The target is a flagellar FlbD family protein from Actinomycetes.

Target sequence: MITVTRRNGTAFALNPDLIERVEATPDTVITLVSGTKYVVAETVQQIVDEVCQFRAAVLVATSAPSPEPARRSRLHSVSNPEK

Starting nanobody binder, numbered sequentially along the chain: EVQLVESGGGLVQPGGSLRLSCAASGRTSSITITAWYRQAPGKGRELVAGILMSGNTFYADSVKGRFTISRDNAKNTLYLQMNSLRPEDTAVYYCVALTFEFRGGTVVFGGSKEYWGQGTLVTVSS

Backbone model:
Amino acid sequence: MITVTRRNGTAFALNPDLIERVEATPDTVITLVSGTKYVVAETVQQIVDEVCQFRAAVLVATSAPSPEPARRSRLHSVSNPEK
Amino acid sequence: EVQLVESGGGLVQPGGSLRLSCAASGRTSSITITAWYRQAPGKGRELVAGILMSGNTFYADSVKGRFTISRDNAKNTLYLQMNSLRPEDTAVYYCVALTFEFRGGTVVFGGSKEYWGQGTLVTVSS
């Protein structure tokens, strides 16, 4: 979860995995994958920083399933459930 | 697309030092954070250190004071200086980058874009 602040001053927690995009016009608008929009007080850069710190922390907290990055095979390699 | 290539791993005695490097190539302008993770045999992956676009750094408690993350923007290279190494630091170390798509003033978060290097093995043993 990241903390964001509505234009009316109220803060709320937002799951950044739900965010589709963030843009400034000139207010910062967060658009969720659902289509819901929030106008927030933070800058686009502040939202990006919060999301990045959250993503990094989540990888630690989950004790994660095996990574799916370039190191893992993209071929159909049905790895055993040990991951 | 981003490619990450780690180097600098090896065998070192307890109390020794190593410096890991991670060279980034490709669409490096879309990288918003770079970090080092490690995975010891039979254990889950853990965050070691990260550095944001802003330059702010953060560290796992287990390495704070011993490890230093840095970057050289001119070389698109991330470093991890590891001092006072202990046997429990033995792991495969991965360089990781997170990217988002930028369209002018719009940041598009659609889909997860995590790029991992191949990993470099660090063994701390006498």

All structures and binding outcomes here are computational predictions, and none has been measured.

## Round 1: positions 54 and 114

What does Ser54→Thr/Glu114→Thr, in the binder's CDR2 and CDR3 loops, do to the starting design?

The pair is expected to hurt and is dropped. Ser54 only grazes target Asp49, while Glu114 forms a salt bridge with target Arg55. Losing that charge pairing may be the cost, but the variant cannot be placed reliably, and neither mutation is tested alone.

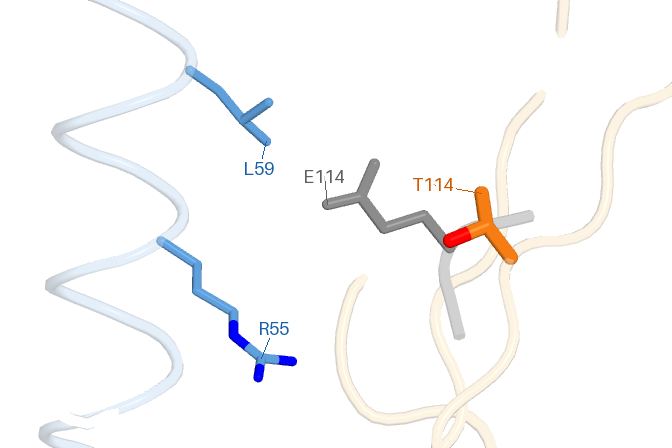
Glu114→Thr is shown with the old side chain gray, the new one orange, and target Arg55 and Leu59 blue. Throughout, dashed lines are the polar contacts of just the one model drawn; the description keeps to bonds found in a majority of the models.

## Round 2: position 107

How does Val107→Leu in CDR3 fare?

It comes out behind in the prediction, so valine stays. Val107 makes a backbone hydrogen bond with Val22 on a target strand and rests against target Val48. The variant's pose is uncertain, but valine's compact, strand-favoring shape plausibly suits this spot better.

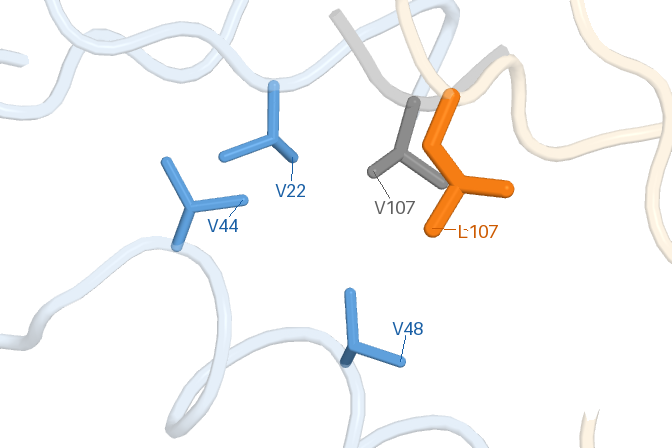
Val107→Leu is shown with target Val22, Val44 and Val48.

## Round 3: position 108

What follows from Val108→Tyr in CDR3?

The variant is more likely to bind, by the model, and becomes the best design so far. Valine only brushes target Glu20 and Arg21, whereas tyrosine lies against Arg21, probably because its broad ring suits arginine's flat charged group. Binder Phe109 trades target Arg21 for Val48, and binder Arg45 reaches target Ser63.

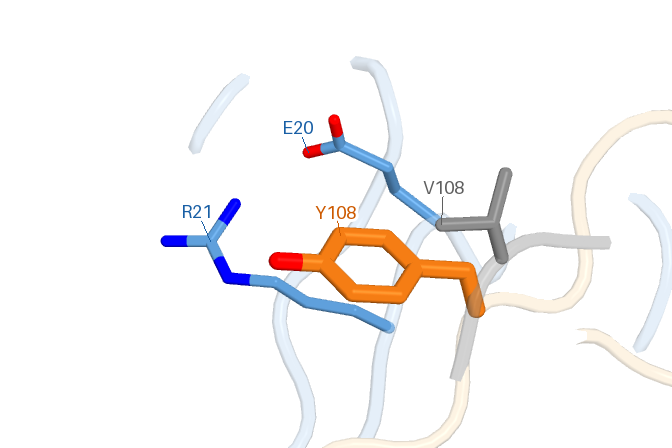
Val108→Tyr is shown with target Glu20 and Arg21, the old binder overlaid on the new pose.

## Round 4: position 107

With Tyr108 in place, what is the effect of Val107→Arg?

It falls far behind in the prediction and is discarded. No dependable pose shows what becomes of valine's contacts with target Val22 and Val48. A long, charged side chain probably fits this nonpolar spot poorly, and target Arg21 nearby may repel it.

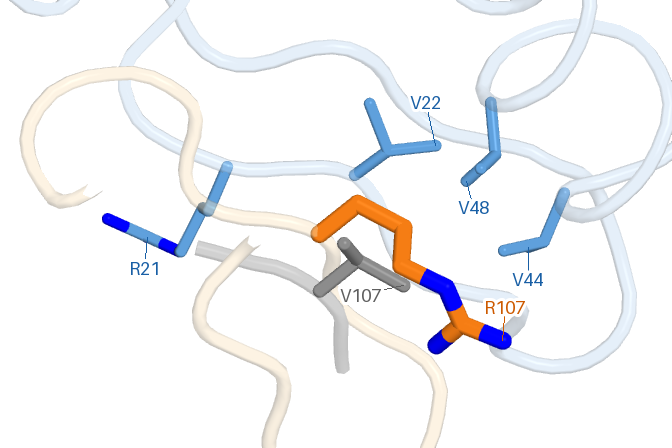
Val107→Arg is overlaid on the earlier pose, with target Arg21, Val22, Val44 and Val48.

## Round 5: position 58

Does Phe58→Ser in CDR2 help, hurt or make no difference?

It is expected to hurt, and phenylalanine stays. The ring leans on Gln53 of the target helix, while serine finds no lasting partner, suggesting that bulk matters here. Binder Tyr37 also loses target Val60, and binder Ser54 loses a hydrogen bond to target Asp49.

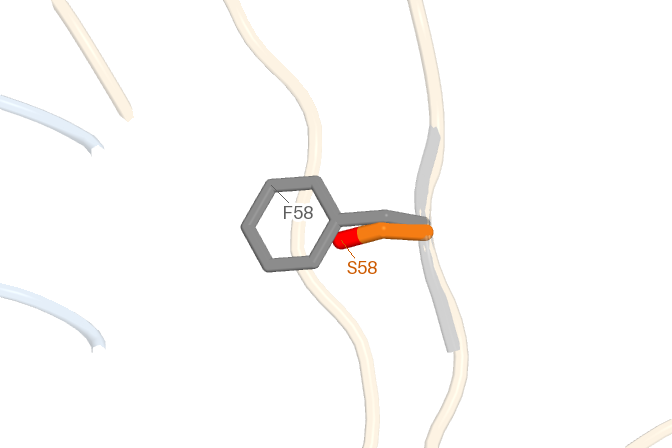
Phe58→Ser is shown with the old binder overlaid on the new pose.

## Round 6: positions 54 and 98

How does Ser54→Asn/Leu98→Glu, in CDR2 and CDR3, compare with the best design so far?

It comes out ahead in the prediction, and both mutations carry forward. Leu98 simply rests against target Arg55, whereas Glu98 forms a salt bridge with it. Asn54 only skims target Asp49, giving up serine's hydrogen bond.

The pose also shifts. Binder Leu47 gains target Leu59, binder Leu52 gains target Cys52, and binder Asn56 hydrogen-bonds to target Gln53. Binder Thr32 leaves target Val48, and binder Tyr37 leaves target Ala56 and Leu59. The salt bridge is an appealing explanation, but neither mutation can be credited alone.

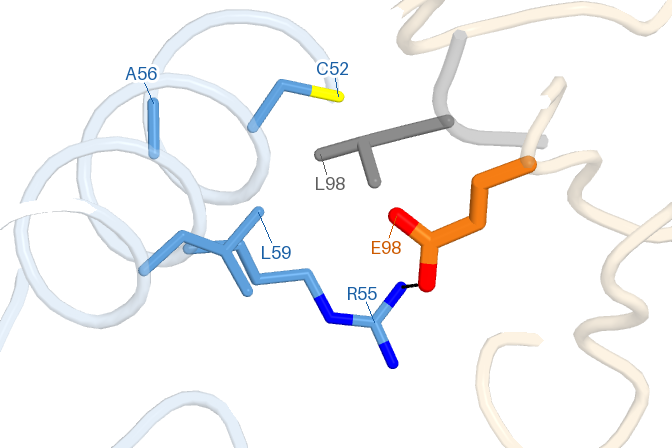
Leu98→Glu is shown with target Cys52, Arg55, Ala56 and Leu59.

## Round 7: position 109

What happens with Phe109→Trp in CDR3?

Binding becomes less likely, by the model, so the mutation is dropped. Tryptophan keeps phenylalanine's backbone bond to target Glu20 and its contacts with target Ile19, Val22 and Val51, but not Val48. Binder Phe100 loses target Cys52, though binder Ile33 gains target Arg55. The larger ring may crowd this hydrophobic patch.

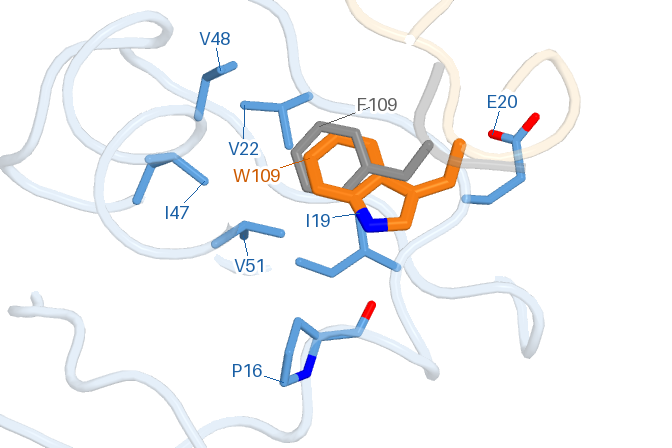
Phe109→Trp is shown with target residues including Ile19, Val22, Val48 and Val51.

## Round 8: position 59

Where does Tyr59→Trp in CDR2 leave the design?

It comes out about level in the prediction and is not adopted. Either ring only grazes target Val60, so the extra surface probably has little to act on.

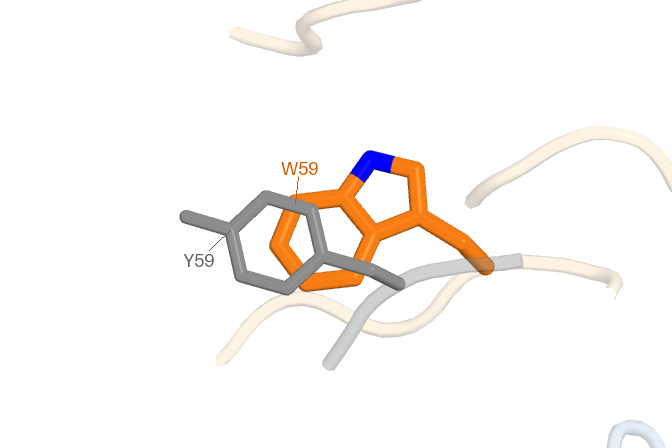
Tyr59→Trp is shown with no target residue close enough to draw.

## Round 9: position 106

What does Thr106→Trp in CDR3 do?

This mutation is expected to hurt, and threonine remains. Both residues lie against Arg21 and Glu23 on the target strand, but only threonine hydrogen-bonds to Glu23. Binder Tyr108 also loses target Arg21. A small polar side chain seems to suit this charged surface better than a bulky ring.

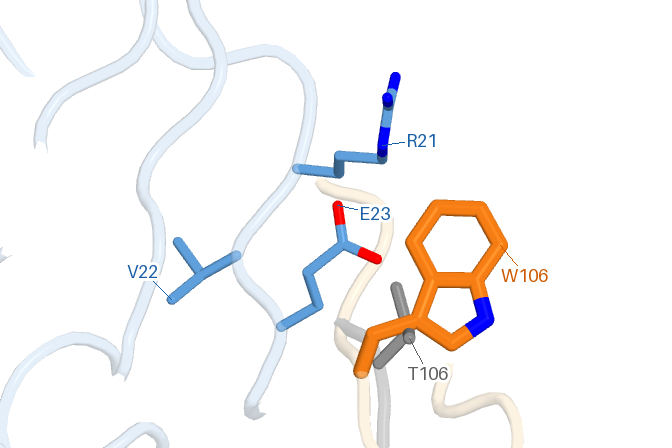
Thr106→Trp is shown with target Arg21, Val22 and Glu23.

## Round 10: positions 54 and 109

How does the pair Asn54→Val/Phe109→Ser fare?

The prediction puts it behind, and neither mutation is kept. Position 54 scarcely reaches target Asp49 either way. Ser109 retains the backbone bond to target Glu20 and hydrogen-bonds to the backbone of target Ile19, but gives up the ring's packing against target Ile19, Val22, Val48 and Val51.

Binder Ile33 and Glu114 pick up target Arg55, while binder Asn56 loses target Gln53. The vacated hydrophobic patch is a likely cause, though the mutations' effects cannot be separated.

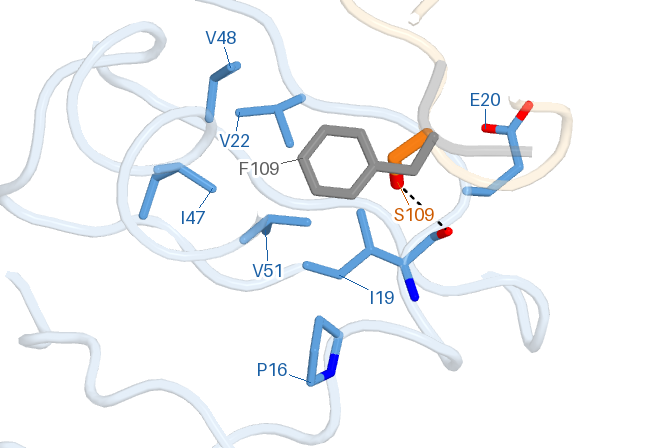
Phe109→Ser is shown with target residues including Ile19, Glu20, Val22 and Val51.

## Round 11: position 59

What is the effect of Tyr59→Ile?

Binding is about as likely as before, by the model, so tyrosine stays. Isoleucine, like tyrosine, merely brushes target Val60, which suggests a peripheral position. Binder Asn54 settles against target Asp49 without evident benefit.

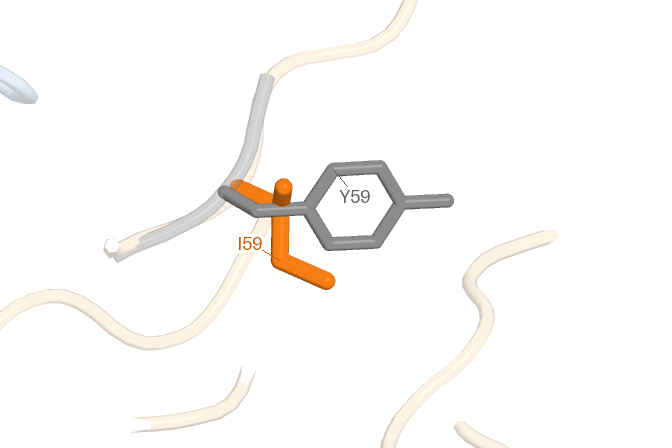
Tyr59→Ile is shown with no target residue near enough to draw.

## Round 12: position 58

How does Phe58→Tyr compare with the best design so far?

It comes out behind in the prediction and is set aside. Phe58 now sits against Ala56, Leu59 and Val60 on the target helix, and tyrosine loses Leu59. Its hydroxyl may be hard to accommodate on this nonpolar face.

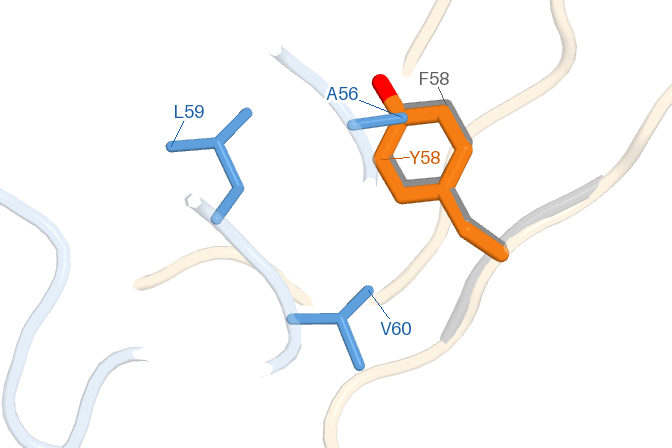
Phe58→Tyr is shown with target Ala56, Leu59 and Val60, the old binder overlaid on the new pose.

## Round 13: position 109

What follows from Phe109→Ile?

It is expected to help and joins the best design so far. Isoleucine gives up target Val22 and Val48 but keeps Ile19, Val51 and the backbone bond to Glu20. Binder Gly110 adds its own backbone bond to target Glu20, while target Arg55 gains packing from binder Glu98 and a hydrogen bond from binder Ser112.

Set beside tryptophan and serine, isoleucine may offer a useful balance: hydrophobic enough for the patch, yet compact enough to let the loop settle along the target strand.

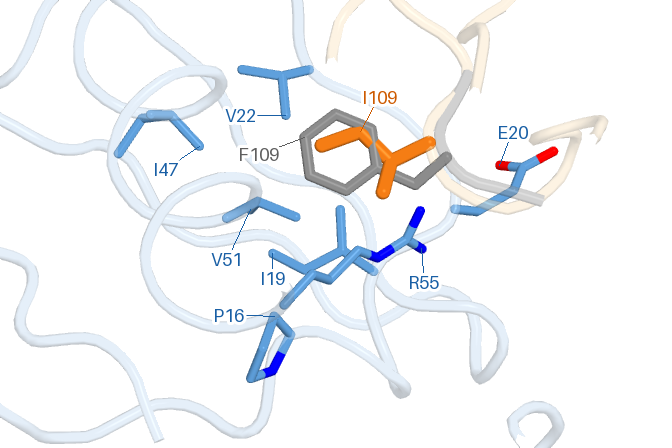
Phe109→Ile is shown with target residues including Ile19, Glu20, Val51 and Arg55.

## Round 14: position 58

With Ile109 in place, what does Phe58→Tyr do?

The variant is less likely to bind, by the model, so Phe58 remains. Tyrosine again keeps target Ala56 and Val60 and loses Leu59. The repeat suggests a local preference for a wholly nonpolar ring.

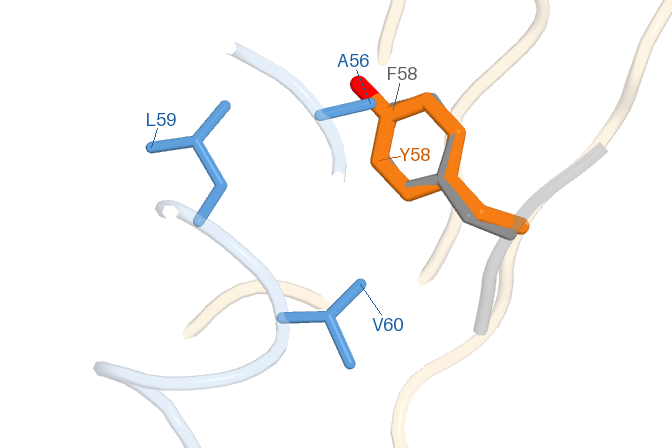
Phe58→Tyr is shown with target Ala56, Leu59 and Val60.

## Round 15: position 114

Where does Glu114→Asp leave the design?

The prediction is essentially unchanged, and glutamate stays. Glu114 pairs with target Arg55 in the starting design, but binder Glu98 now fills that role. Neither acid at 114 holds a stable target contact, which probably explains the indifference.

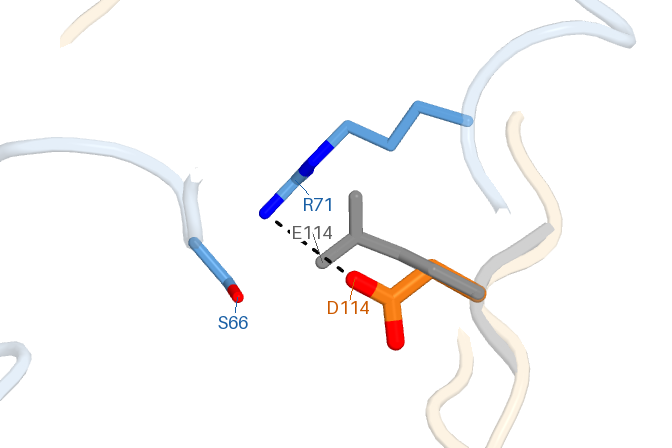
Glu114→Asp is shown with target Ser66 and Arg71, the old binder overlaid on the new pose.

## Round 16: positions 33 and 98

What happens with Ile33→Trp/Glu98→Arg, in CDR1 and CDR3?

Together they are expected to hurt, and both are dropped. Position 33 moves from target Cys52 to Leu59, and Arg98 loses the salt bridge to target Arg55 without finding another partner. Binder Thr32, Phe58 and Phe100 lose target Cys52, Leu59 and Val51, respectively. Repulsion between the arginines, tryptophan's bulk or both could be responsible.

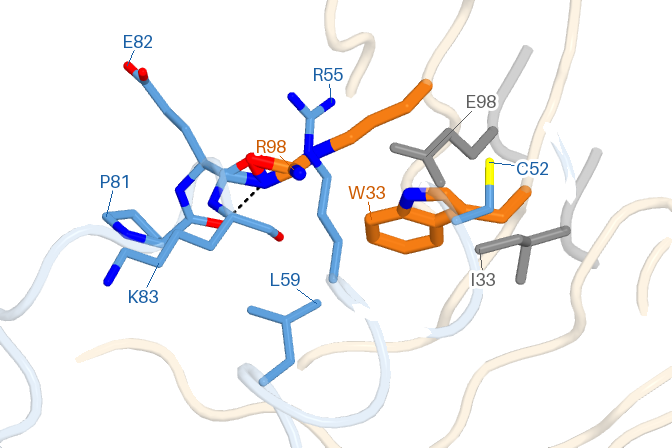
Ile33→Trp/Glu98→Arg is shown with target residues including Cys52, Arg55 and Leu59.

## Round 17: position 32

Does Thr32→Gln in CDR1 help, hurt or make no difference?

It is expected to make little difference and is not kept. Both polar residues rest on target Cys52. Binder Ile33 gains target Arg55 and binder Val107 packs against target Val22, so added contacts need not improve a prediction.

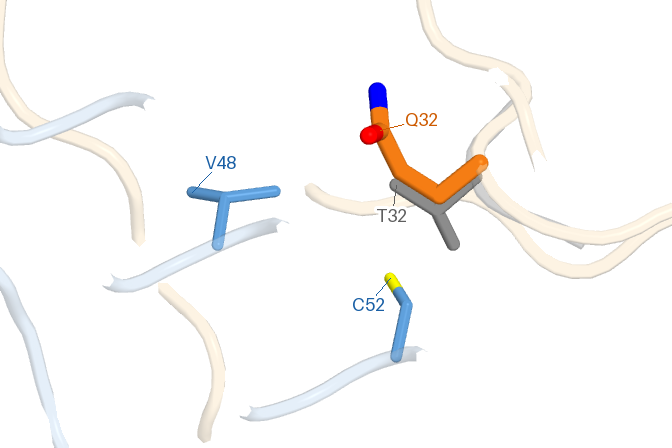
Thr32→Gln is shown with target Val48 and Cys52.

## Round 18: position 52

How does Leu52→Val in the binder's CDR2 fare?

It roughly ties in the prediction, so leucine stays. The shorter valine keeps target Cys52 but loses Gln53, and binder Glu98 loses its packing against target Arg55, though not the salt bridge. Those lost contacts appear dispensable.

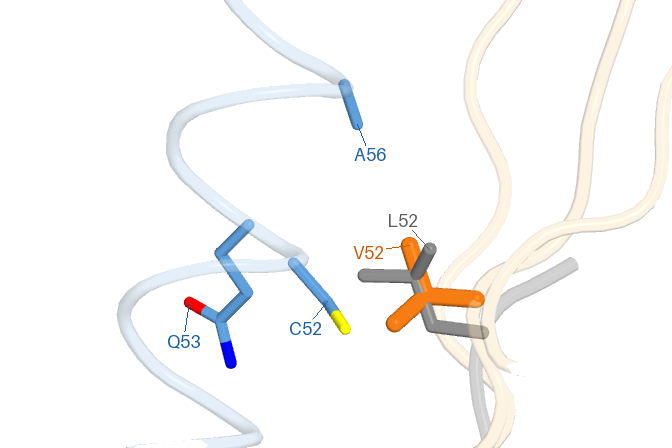
Leu52→Val is shown with target Cys52, Gln53 and Ala56.

## Round 19: position 32

What is the effect of Thr32→Val?

The variant comes out ahead in the prediction and is kept. Both residues touch target Cys52, so the contacts do not explain the gain. Valine replaces threonine's hydroxyl with a methyl group, which may suit the largely nonpolar cysteine better than either threonine or glutamine does.

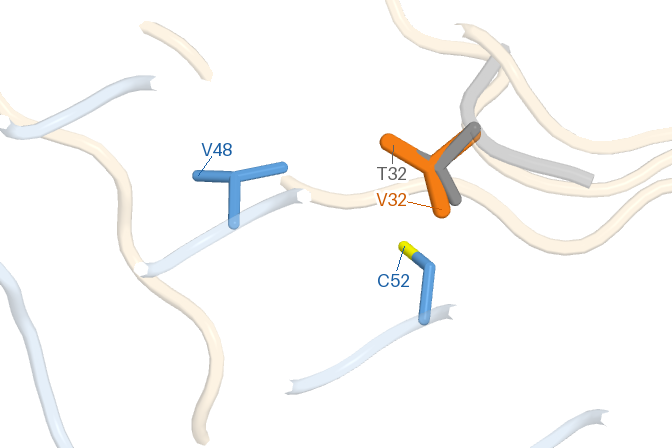
Thr32→Val is shown with target Val48 and Cys52.

## The final design

The best design overall carries Thr32→Val/Ser54→Asn/Leu98→Glu/Val108→Tyr/Phe109→Ile. By the model, it is far more likely to bind than the starting design, and its interface is predicted with confidence.

Final sequence: EVQLVESGGGLVQPGGSLRLSCAASGRTSSIVITAWYRQAPGKGRELVAGILMNGNTFYADSVKGRFTISRDNAKNTLYLQMNSLRPEDTAVYYCVAETFEFRGGTVYIGGSKEYWGQGTLVTVSS

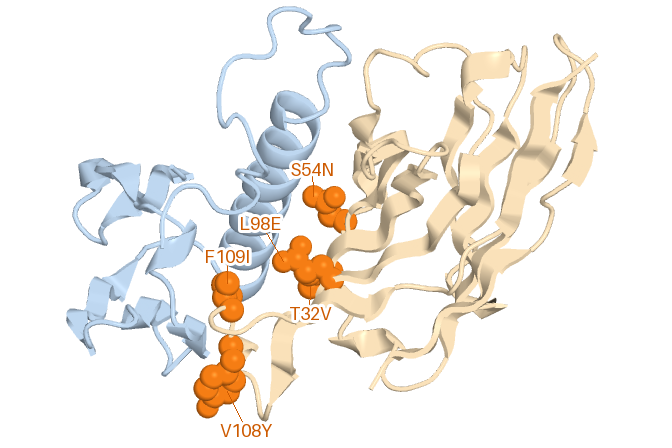
The final complex is shown with the target pale blue, the binder pale orange, and side chains that differ from the start as orange spheres.

## What this target wants from a binder

Along the target's Ile19 to Glu23 stretch, the predictions favor a CDR3 that pairs backbone to backbone through binder Val107, Ile109 and Gly110. They prefer compact, branched hydrophobic side chains at 107 and 109, a small hydrogen-bonding one at 106 for target Glu23, and an aromatic ring at 108 against target Arg21.

On the target helix, the favored design is mostly nonpolar. Binder Val32, Ile33, Leu52 and Phe100 gather around target Cys52, while binder Leu47 and Phe58 cover target Leu59 and Val60. Polar partners complete the fit: binder Asn56 meets target Gln53, and binder Glu98 and Ser112 meet target Arg55, although the case for an acid at 98 rests on paired mutations.

The predictions argue against leucine and especially arginine at 107, tryptophan at 106 or 109, and serine or tyrosine at 58. Serine at 109, tryptophan at 33 and arginine at 98 are also suspect, though each appears only in a pair. Position 59 tolerates the replacements tried, as do 52 and, with Glu98 present, 114.